# Mutating a minibinder against a Thermococcus DUF3783 protein

The target is a DUF3783 domain-containing protein from Thermococcus; the sequence used here may be one domain of it. Its binding site combines helices bearing hydrophobic and charged side chains with two strand segments, one central and one near the C-terminus.

Target sequence: MKLLLIGFTEEEIERIAKLGYPILPVPEHFRKLTLTEILERTTEDGNLDWTGERFVIMHDLDNEGIKRVIGDVRKLAEGRVIFATTTETNLSWTLEELLEELRREDEYFRAVREAKKQTRGKRGLFLDIGNVK

The starting design is an 84-residue minibinder: GEARSYRIDATVVLAFDEDDEVYVPQQIEVEVTSDDSLTLTFTLVGGITVTFEVDLSGDDPEVTLVEVSDPDQVKYVRVRIERL

Backbone model:
């Protein structure tokens, strides 16, 4: 179990560290490493608030752990946080590839959620399927 | 027919409260040597599964969501297919 903290300030990281989770603040010079490689690293000095957004990548947590981390981190962060999990396939992605994907999905999903509010739409699973050429 | 390769990106969004979204992005590549229909099951955190049927027999792939083991926690599924 480990939390990758990307884009947080040193002050935010210090507050989050007091929660007692295994954390790894991710400096800019890790951006071309895979998630597998990053998970093998220990804390290094570097530019920590380099992304402009805040990401928490959660590795090897159950649902109850995920719920706790989301609630705890949001109380301590000074802005919006994008939460994601590792998967068997995304462990081999570079961090910058994952972050780019998360930005795109977050922007798209937020737009979908906003559209549902405007229609006063029914709750339920939204499915979007597209072909890319 | 000719051999065809596809990249299938599947991002699942789990939601534990109204604004507590978690992104679970995943990707596979498949190669098709015939007119195939594939069943893909992604296992997510907490044992949640999402199953698709992907019909690659036509000019454009068709995807059908077959099963979601916990639909109350799965708020959004986005599947994108790219021919390589």
């Amino acid at each position: 179990m480990k939390l990758l903290l990307i884009g947080f300030t040193e002050e935010e990281i210090e507050r989050i560290a007091k929660l007692g989770y295994p954390i790894l603040p991710v400096p800019e010079h890790f951006r071309k490493l895979t998630l597998t490689e990053i998970l093998e690293r220990t804390t290094e000095d570097g530019n920590l608030d380099w992304t402009g957004e805040r990401f928490v990548i959660m590795h090897d947590l159950d649902n109850e752990g995920i719920k706790r981390v989301i609630g705890d981190v949001r109380k301590l962060a000074e802005g919006r946080v994008i939460f994601a999990t590792t998967t068997e396939t995304n462990l081999s992605w570079t961090l910058e590839e994952l972050l780019e994907e998360l930005r795109r999905e977050d922007e798209y999903f937020r737009a979908v959620r906003e559209a549902k509010k405007q229609t006063r739409g029914k709750r339920g699973l939204f499915l979007d399927i597209g072909n890319v050429k | 027919g000719e051999a065809r390769s596809y990249r299938i990106d599947a991002t699942v969004v789990l939601a534990f409260d109204e604004d507590d979204e978690v992104y679970v992005p995943q990707q596979i590549e498949v190669e098709v040597t015939s007119d195939d229909s594939l069943t893909l099951t992604f296992t997510l955190v907490g044992g949640i599964t999402v199953t698709f049927e992907v019909d690659l027999s036509g000019d454009d792939p068709e995807v059908t969501l077959v099963e979601v083991s916990d639909p109350d926690q799965v708020k959004y599924v986005r599947v994108r297919i790219e021919r390589l």

Every structure and outcome described here is computed, and none rests on a binding measurement.

At the start, binder strand 2 forms backbone hydrogen bonds with target Phe83 and Thr85, while binder strand 6 pairs with the target from Phe126 to Val132. Each mutant is made from the current lead, the best design so far, and is compared with it.

## I81V

I81V is predicted to be tolerated, with no real gain, so the starting design remains the current lead. Binder Ile81, in strand 6, forms backbone hydrogen bonds with target Gly130 and Val132. Valine, also β-branched and well suited to a strand, keeps them, which probably explains why losing a carbon matters so little.

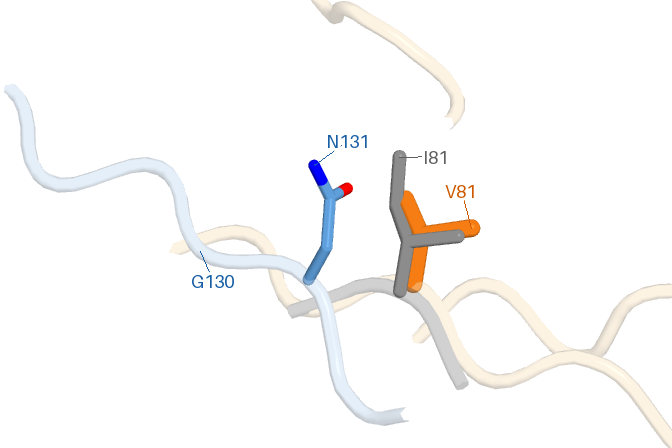
I81V beside target Gly130 and Asn131, with the old side chain in gray, the new one in orange and target residues in blue. In every panel, a dashed line is a polar contact in that particular model; a bond that most other predictions lack is treated as absent in the text.

## V77I

The V77I mutant ranks higher and becomes the current lead. In strand 6, binder Val77 pairs with the backbone of target Phe126 and Asp128 and rests against Leu127. Isoleucine keeps all this and also reaches target Leu125, so fuller coverage of the hydrophobic patch is a plausible cause. Elsewhere, binder Val79 now meets target Ile129, and binder Asp60 gains a salt bridge to target Lys133.

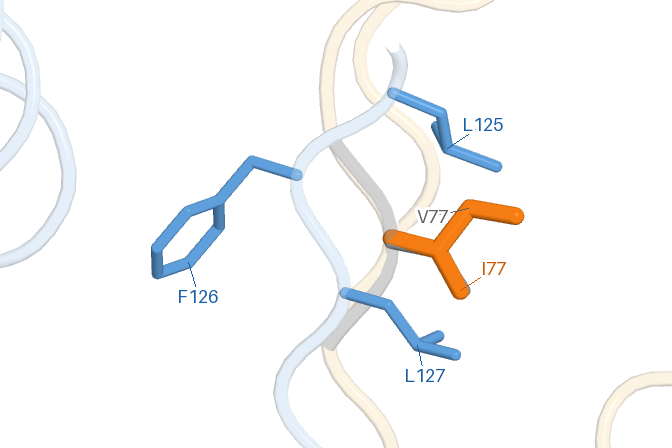
V77I with target Leu125, Phe126 and Leu127.

## D60E

D60E leaves the ranking about the same and is not kept. Lengthening this binder loop residue exchanges the salt bridge to target Lys133 for a hydrogen bond to target Asn131, apparently an even trade.

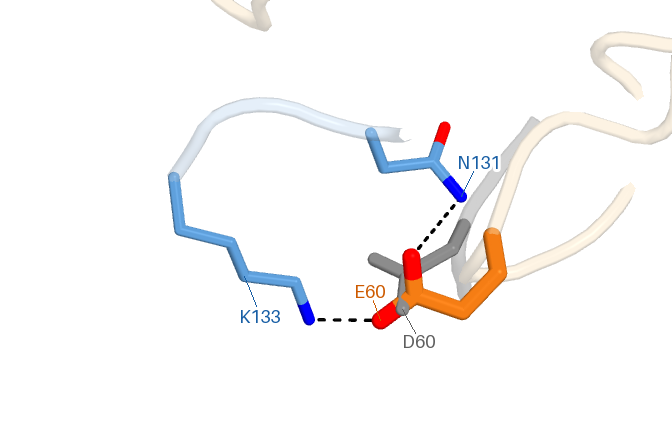
D60E with target Asn131 and Lys133.

## F16Y and D60E

With F16Y and D60E together, the mutant is expected to be a stronger binder, and both mutations carry forward. Binder Phe16, in strand 1, lies against Asn63, Ile66 and Lys67 on a target helix. Tyrosine preserves that packing, extends it to target Ile70 and adds a hydrogen bond to Asn63. A ring with a polar tip suits this partly polar surface.

Binder Glu60 again switches from target Lys133 to Asn131, and binder Tyr23 gains a hydrogen bond to target Arg113. Since D60E alone changes little, F16Y is the likely source of the gain.

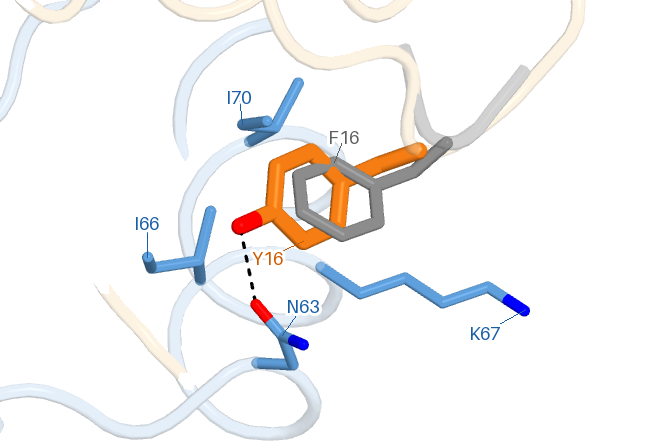
F16Y with target Asn63, Ile66, Lys67 and Ile70.

## Y76E and I81V

Combining Y76E with I81V is predicted to be severely damaging, and neither is kept. In the current lead, strand 6 residue Tyr76 sits against target Phe109, Val112, Arg113 and Phe126, while binder Ile81 pairs with the target backbone. The mutant cannot be placed reliably on the target, so its contacts are unknown. Because I81V is tolerated in the starting design, suspicion falls on putting a charge in place of a well-packed ring.

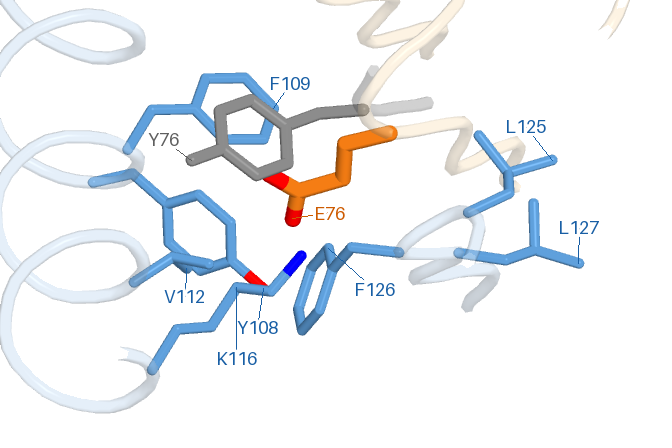
Y76E, overlaid on the earlier design's pose, with target Tyr108, Phe109, Val112, Lys116 and Leu125 to Leu127.

## Y23L and E60L

The mutant carrying Y23L and E60L ranks far lower and is dropped. Binder Tyr23, in strand 2, nestles among target Ile82, Leu102, Glu105, Asp106 and Phe109, hydrogen-bonds to Asp106 and Arg113, and pairs with the backbone of Phe83 and Thr85. Leucine offers neither the ring nor the hydroxyl. In the loop, it also cannot reproduce binder Glu60's side-chain bonding to target Asn131.

No dependable binding arrangement emerges. Losing Tyr23 seems the likelier cause, although neither mutation is tested alone.

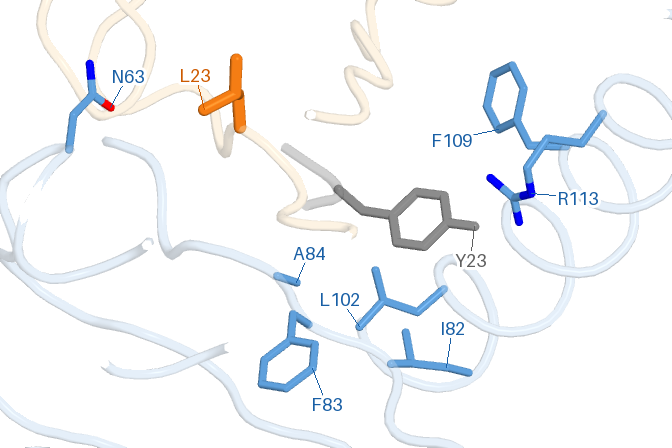
Y23L, overlaid on the earlier design's pose, with target Asn63, Ile82 to Ala84, Leu102, Phe109 and Arg113.

## Y76E

On its own, Y76E is predicted to destabilize the complex greatly, so the current lead stands. Again the binder's placement is uncertain, showing that this mutation suffices for the damage. Glutamate probably cannot replace the ring's packing against target Phe109, Val112, Arg113 and Phe126 in this design, and a carboxylate is costly to take out of water.

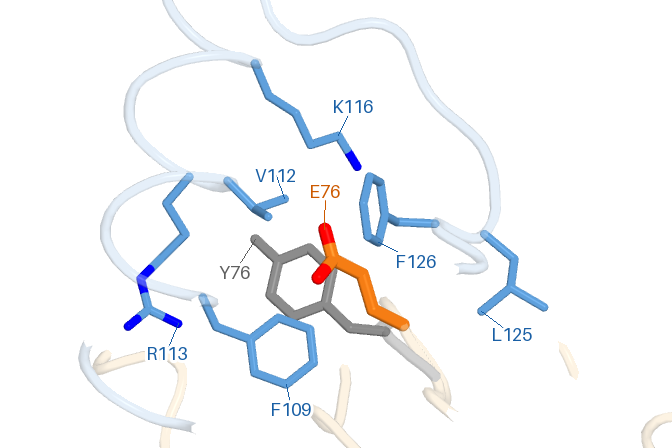
Y76E, overlaid on the earlier design's pose, with target Phe109, Val112, Arg113, Lys116, Leu125 and Phe126.

## E60R and I77L

The E60R and I77L mutant is expected to be a weaker binder and is set aside. Binder Arg60 only grazes target Asn131, where glutamate makes a hydrogen bond. Binder Leu77 keeps the strand pairing and the contact with target Leu127 but loses Leu125, suggesting that shape matters even at equal size. Target Arg113 also loses its packing with binder Glu21 and Tyr76 and its hydrogen bond to Tyr23. Either mutation could be responsible.

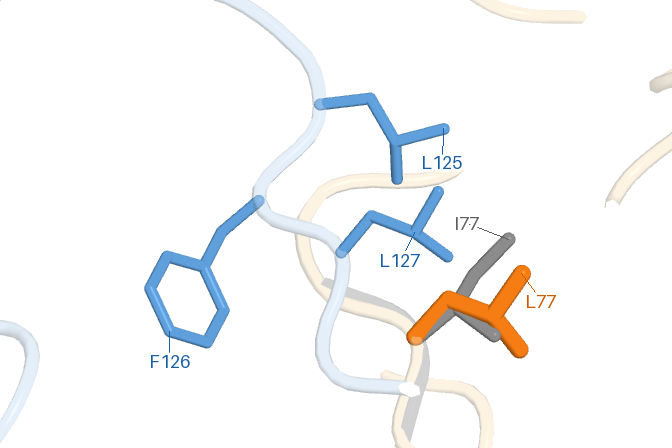
I77L with target Leu125, Phe126 and Leu127.

## I81V

Applied to the current lead, I81V ranks about level and is not adopted. Valine again preserves the backbone bonds to target Gly130 and Val132. The same contacts with target Arg113 vanish as in the previous mutant, so their loss alone probably does not explain that mutant's decline.

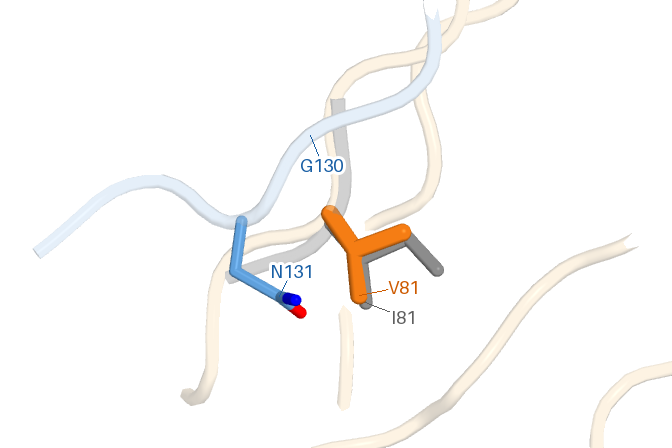
I81V with target Gly130 and Asn131.

## E60D

The reversion E60D is predicted to be neutral, and the binder keeps Glu60. Aspartate gives up the hydrogen bond to target Asn131 and recovers the salt bridge to Lys133. The two acids look interchangeable, which supports crediting the earlier gain to F16Y.

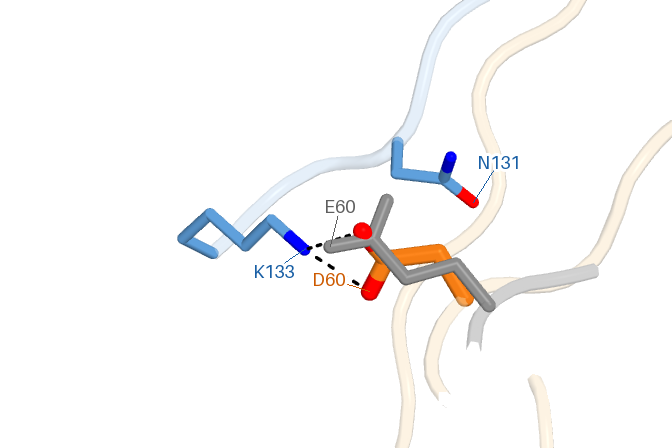
E60D with target Asn131 and Lys133.

## K75R

K75R is predicted to be tolerated without benefit, leaving the current lead unchanged. This strand 6 residue binds target Phe126 backbone to backbone, which arginine does as readily as lysine. A new contact between binder Ile81 and target Asn131 makes no evident difference.

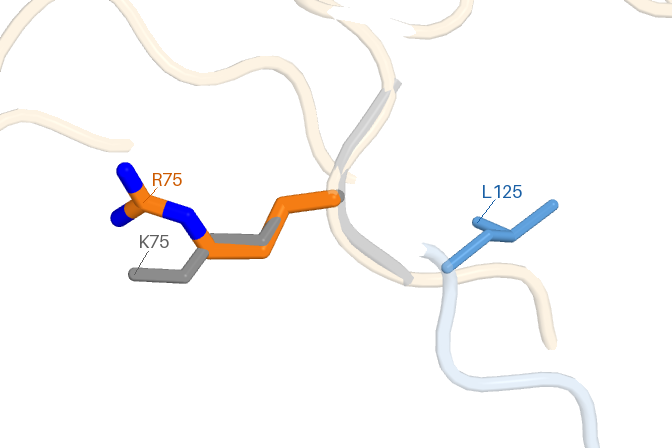
K75R with target Leu125.

## P25S and P61S

Together, P25S and P61S are predicted to be highly damaging, and both prolines stay. Binder Pro25, in strand 2, lies against target Trp93 and Leu102 while its backbone hydrogen-bonds to Thr87 and Asn90. Binder Pro61, in a loop, makes a backbone hydrogen bond to target Asn131.

The mutant yields no trustworthy model of the complex. Serine offers less hydrophobic surface and more backbone freedom, either of which could hurt, but the two mutations cannot be separated.

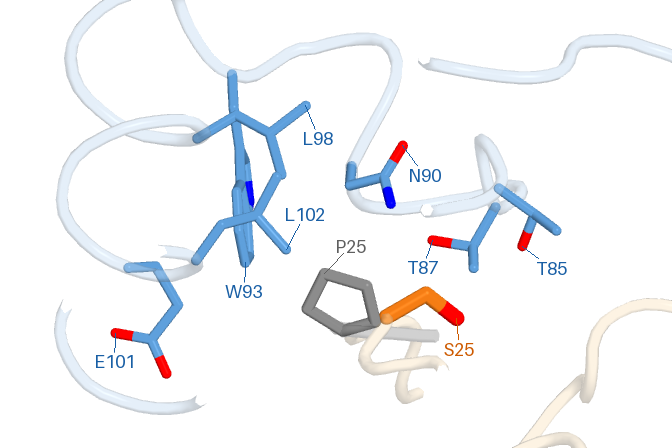
P25S, overlaid on the earlier design's pose, with target Thr85, Thr87, Asn90, Trp93, Leu98, Glu101 and Leu102.

## Y16W and V74F

With Y16W and V74F, the design ranks far lower and is discarded. Binder Trp16 still touches target Asn63, Ile66 and Lys67, but lacks tyrosine's hydrogen bond to Asn63 and its contact with Ile70. Binder loop position 74 only brushes target Leu125, whether valine or phenylalanine.

Binder Val22 also loses target Ile70, and binder Tyr23 and Glu60 lose their hydrogen bonds to target Arg113 and Asn131, respectively. Added bulk at either position may disturb the wider fit.

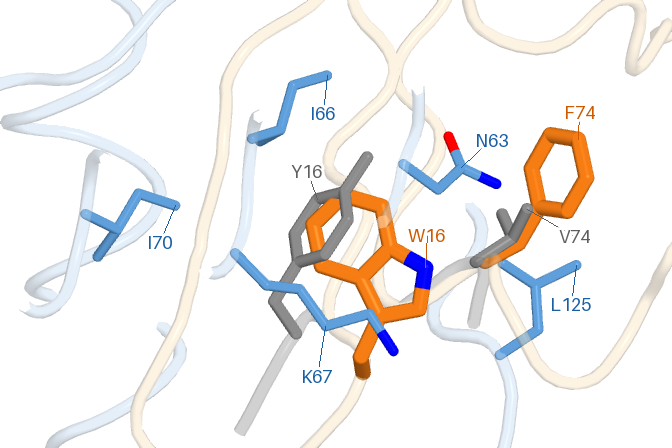
Y16W and V74F with target Asn63, Ile66, Lys67, Ile70 and Leu125.

## Y16F and I77F

A mutant with Y16F and I77F is expected to be a much weaker binder and is not kept. Binder Phe16 loses the hydrogen bond to target Asn63 and the contact with Ile70. Binder Phe77 retains the strand pairing and target Leu127 but, despite its size, misses Leu125.

Elsewhere, binder Val74 picks up target Leu125, binder Tyr76 trades target Val112 for Tyr108, and the same Tyr23 and Glu60 hydrogen bonds disappear. Contacts that accompanied both earlier gains are undone, though each mutation's share is unknown.

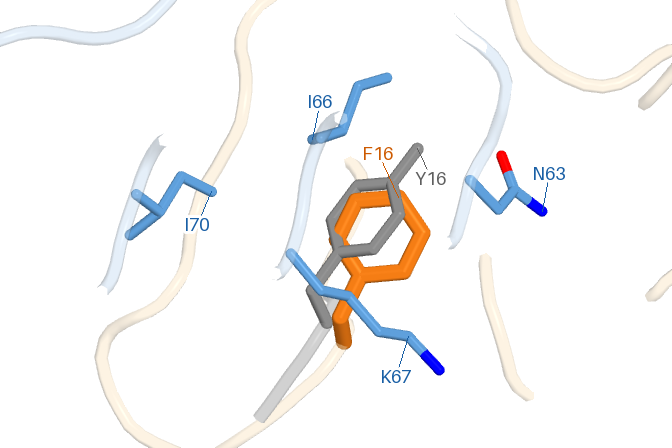
Y16F with target Asn63, Ile66, Lys67 and Ile70.

## E21Y and Y76E

Pairing E21Y with Y76E is predicted to stabilize the complex, and this mutant becomes the current lead. Binder Glu21, in strand 2, touches target Arg113 and forms a salt bridge with it; Tyr21 keeps only the packing. Binder Glu76 takes over that salt bridge and still touches target Phe109, Arg113 and Phe126, though no longer Val112. Binder Ile81 also gains contact with target Asn131.

Y76E alone is severely damaging in the same background, so its effect depends on position 21. One reading is that target Arg113 is best served by one acid and one aromatic ring. The swap preserves that combination, whereas Y76E alone puts two acids near each other. E21Y is not tested by itself.

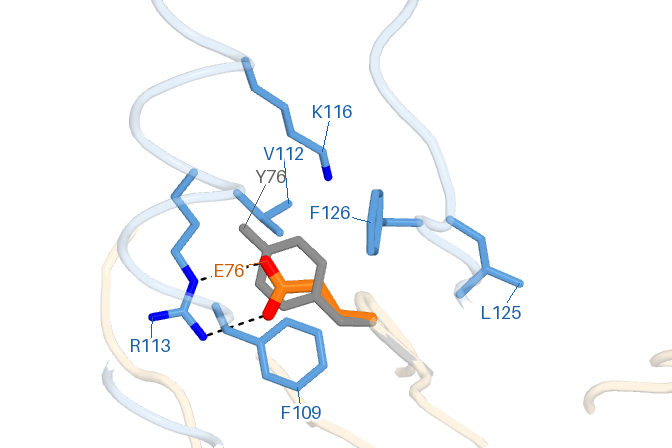
Y76E with target Phe109, Val112, Arg113, Lys116, Leu125 and Phe126.

## E60Q

E60Q ranks about the same and is not carried forward. In the current lead, Glu60 has both a hydrogen bond to target Asn131 and a salt bridge to Lys133, while glutamine merely skims Asn131. These loop interactions appear to contribute little.

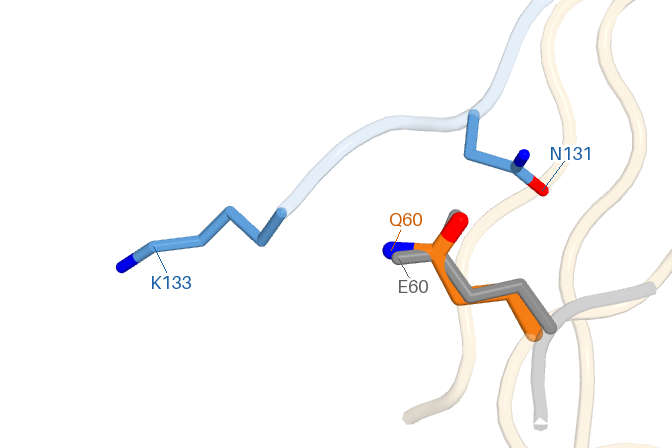
E60Q with target Asn131 and Lys133.

## The resulting design

The best design overall carries F16Y, E21Y, D60E, Y76E and V77I. It ranks far higher than the starting design, and its interface is predicted with confidence.

Final sequence: GEARSYRIDATVVLAYDEDDYVYVPQQIEVEVTSDDSLTLTFTLVGGITVTFEVDLSGDEPEVTLVEVSDPDQVKEIRVRIERL

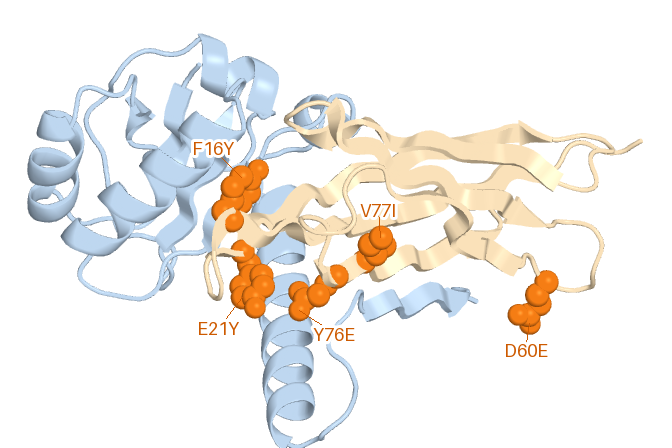
The whole final complex, with the target in pale blue, the binder in pale orange and side chains that differ from the start as orange spheres.

## What this target wants from a binder

The predictions favor a binder that pairs with both target strand segments and supports that pairing with well-fitted side chains. On binder strand 2, Tyr23 and Pro25 appear to be anchors, though each is replaced only alongside another mutation. Binder position 16 does best with tyrosine, which hydrogen-bonds to target Asn63 and reaches Ile70. Binder position 77 does best with isoleucine, which covers target Leu125 and Leu127.

Around target Arg113, the predictions favor one tyrosine and one glutamate at binder positions 21 and 76, preferably Tyr21 with Glu76. There is more freedom at binder position 60 (aspartate, glutamate or glutamine), 75 (lysine or arginine) and 81 (isoleucine or valine).

The clearest thing to avoid is glutamate at both 21 and 76. The double mutants also argue against replacing the strand 2 anchors, and against assuming that a bulkier side chain at binder position 16, 74 or 77 will pack better.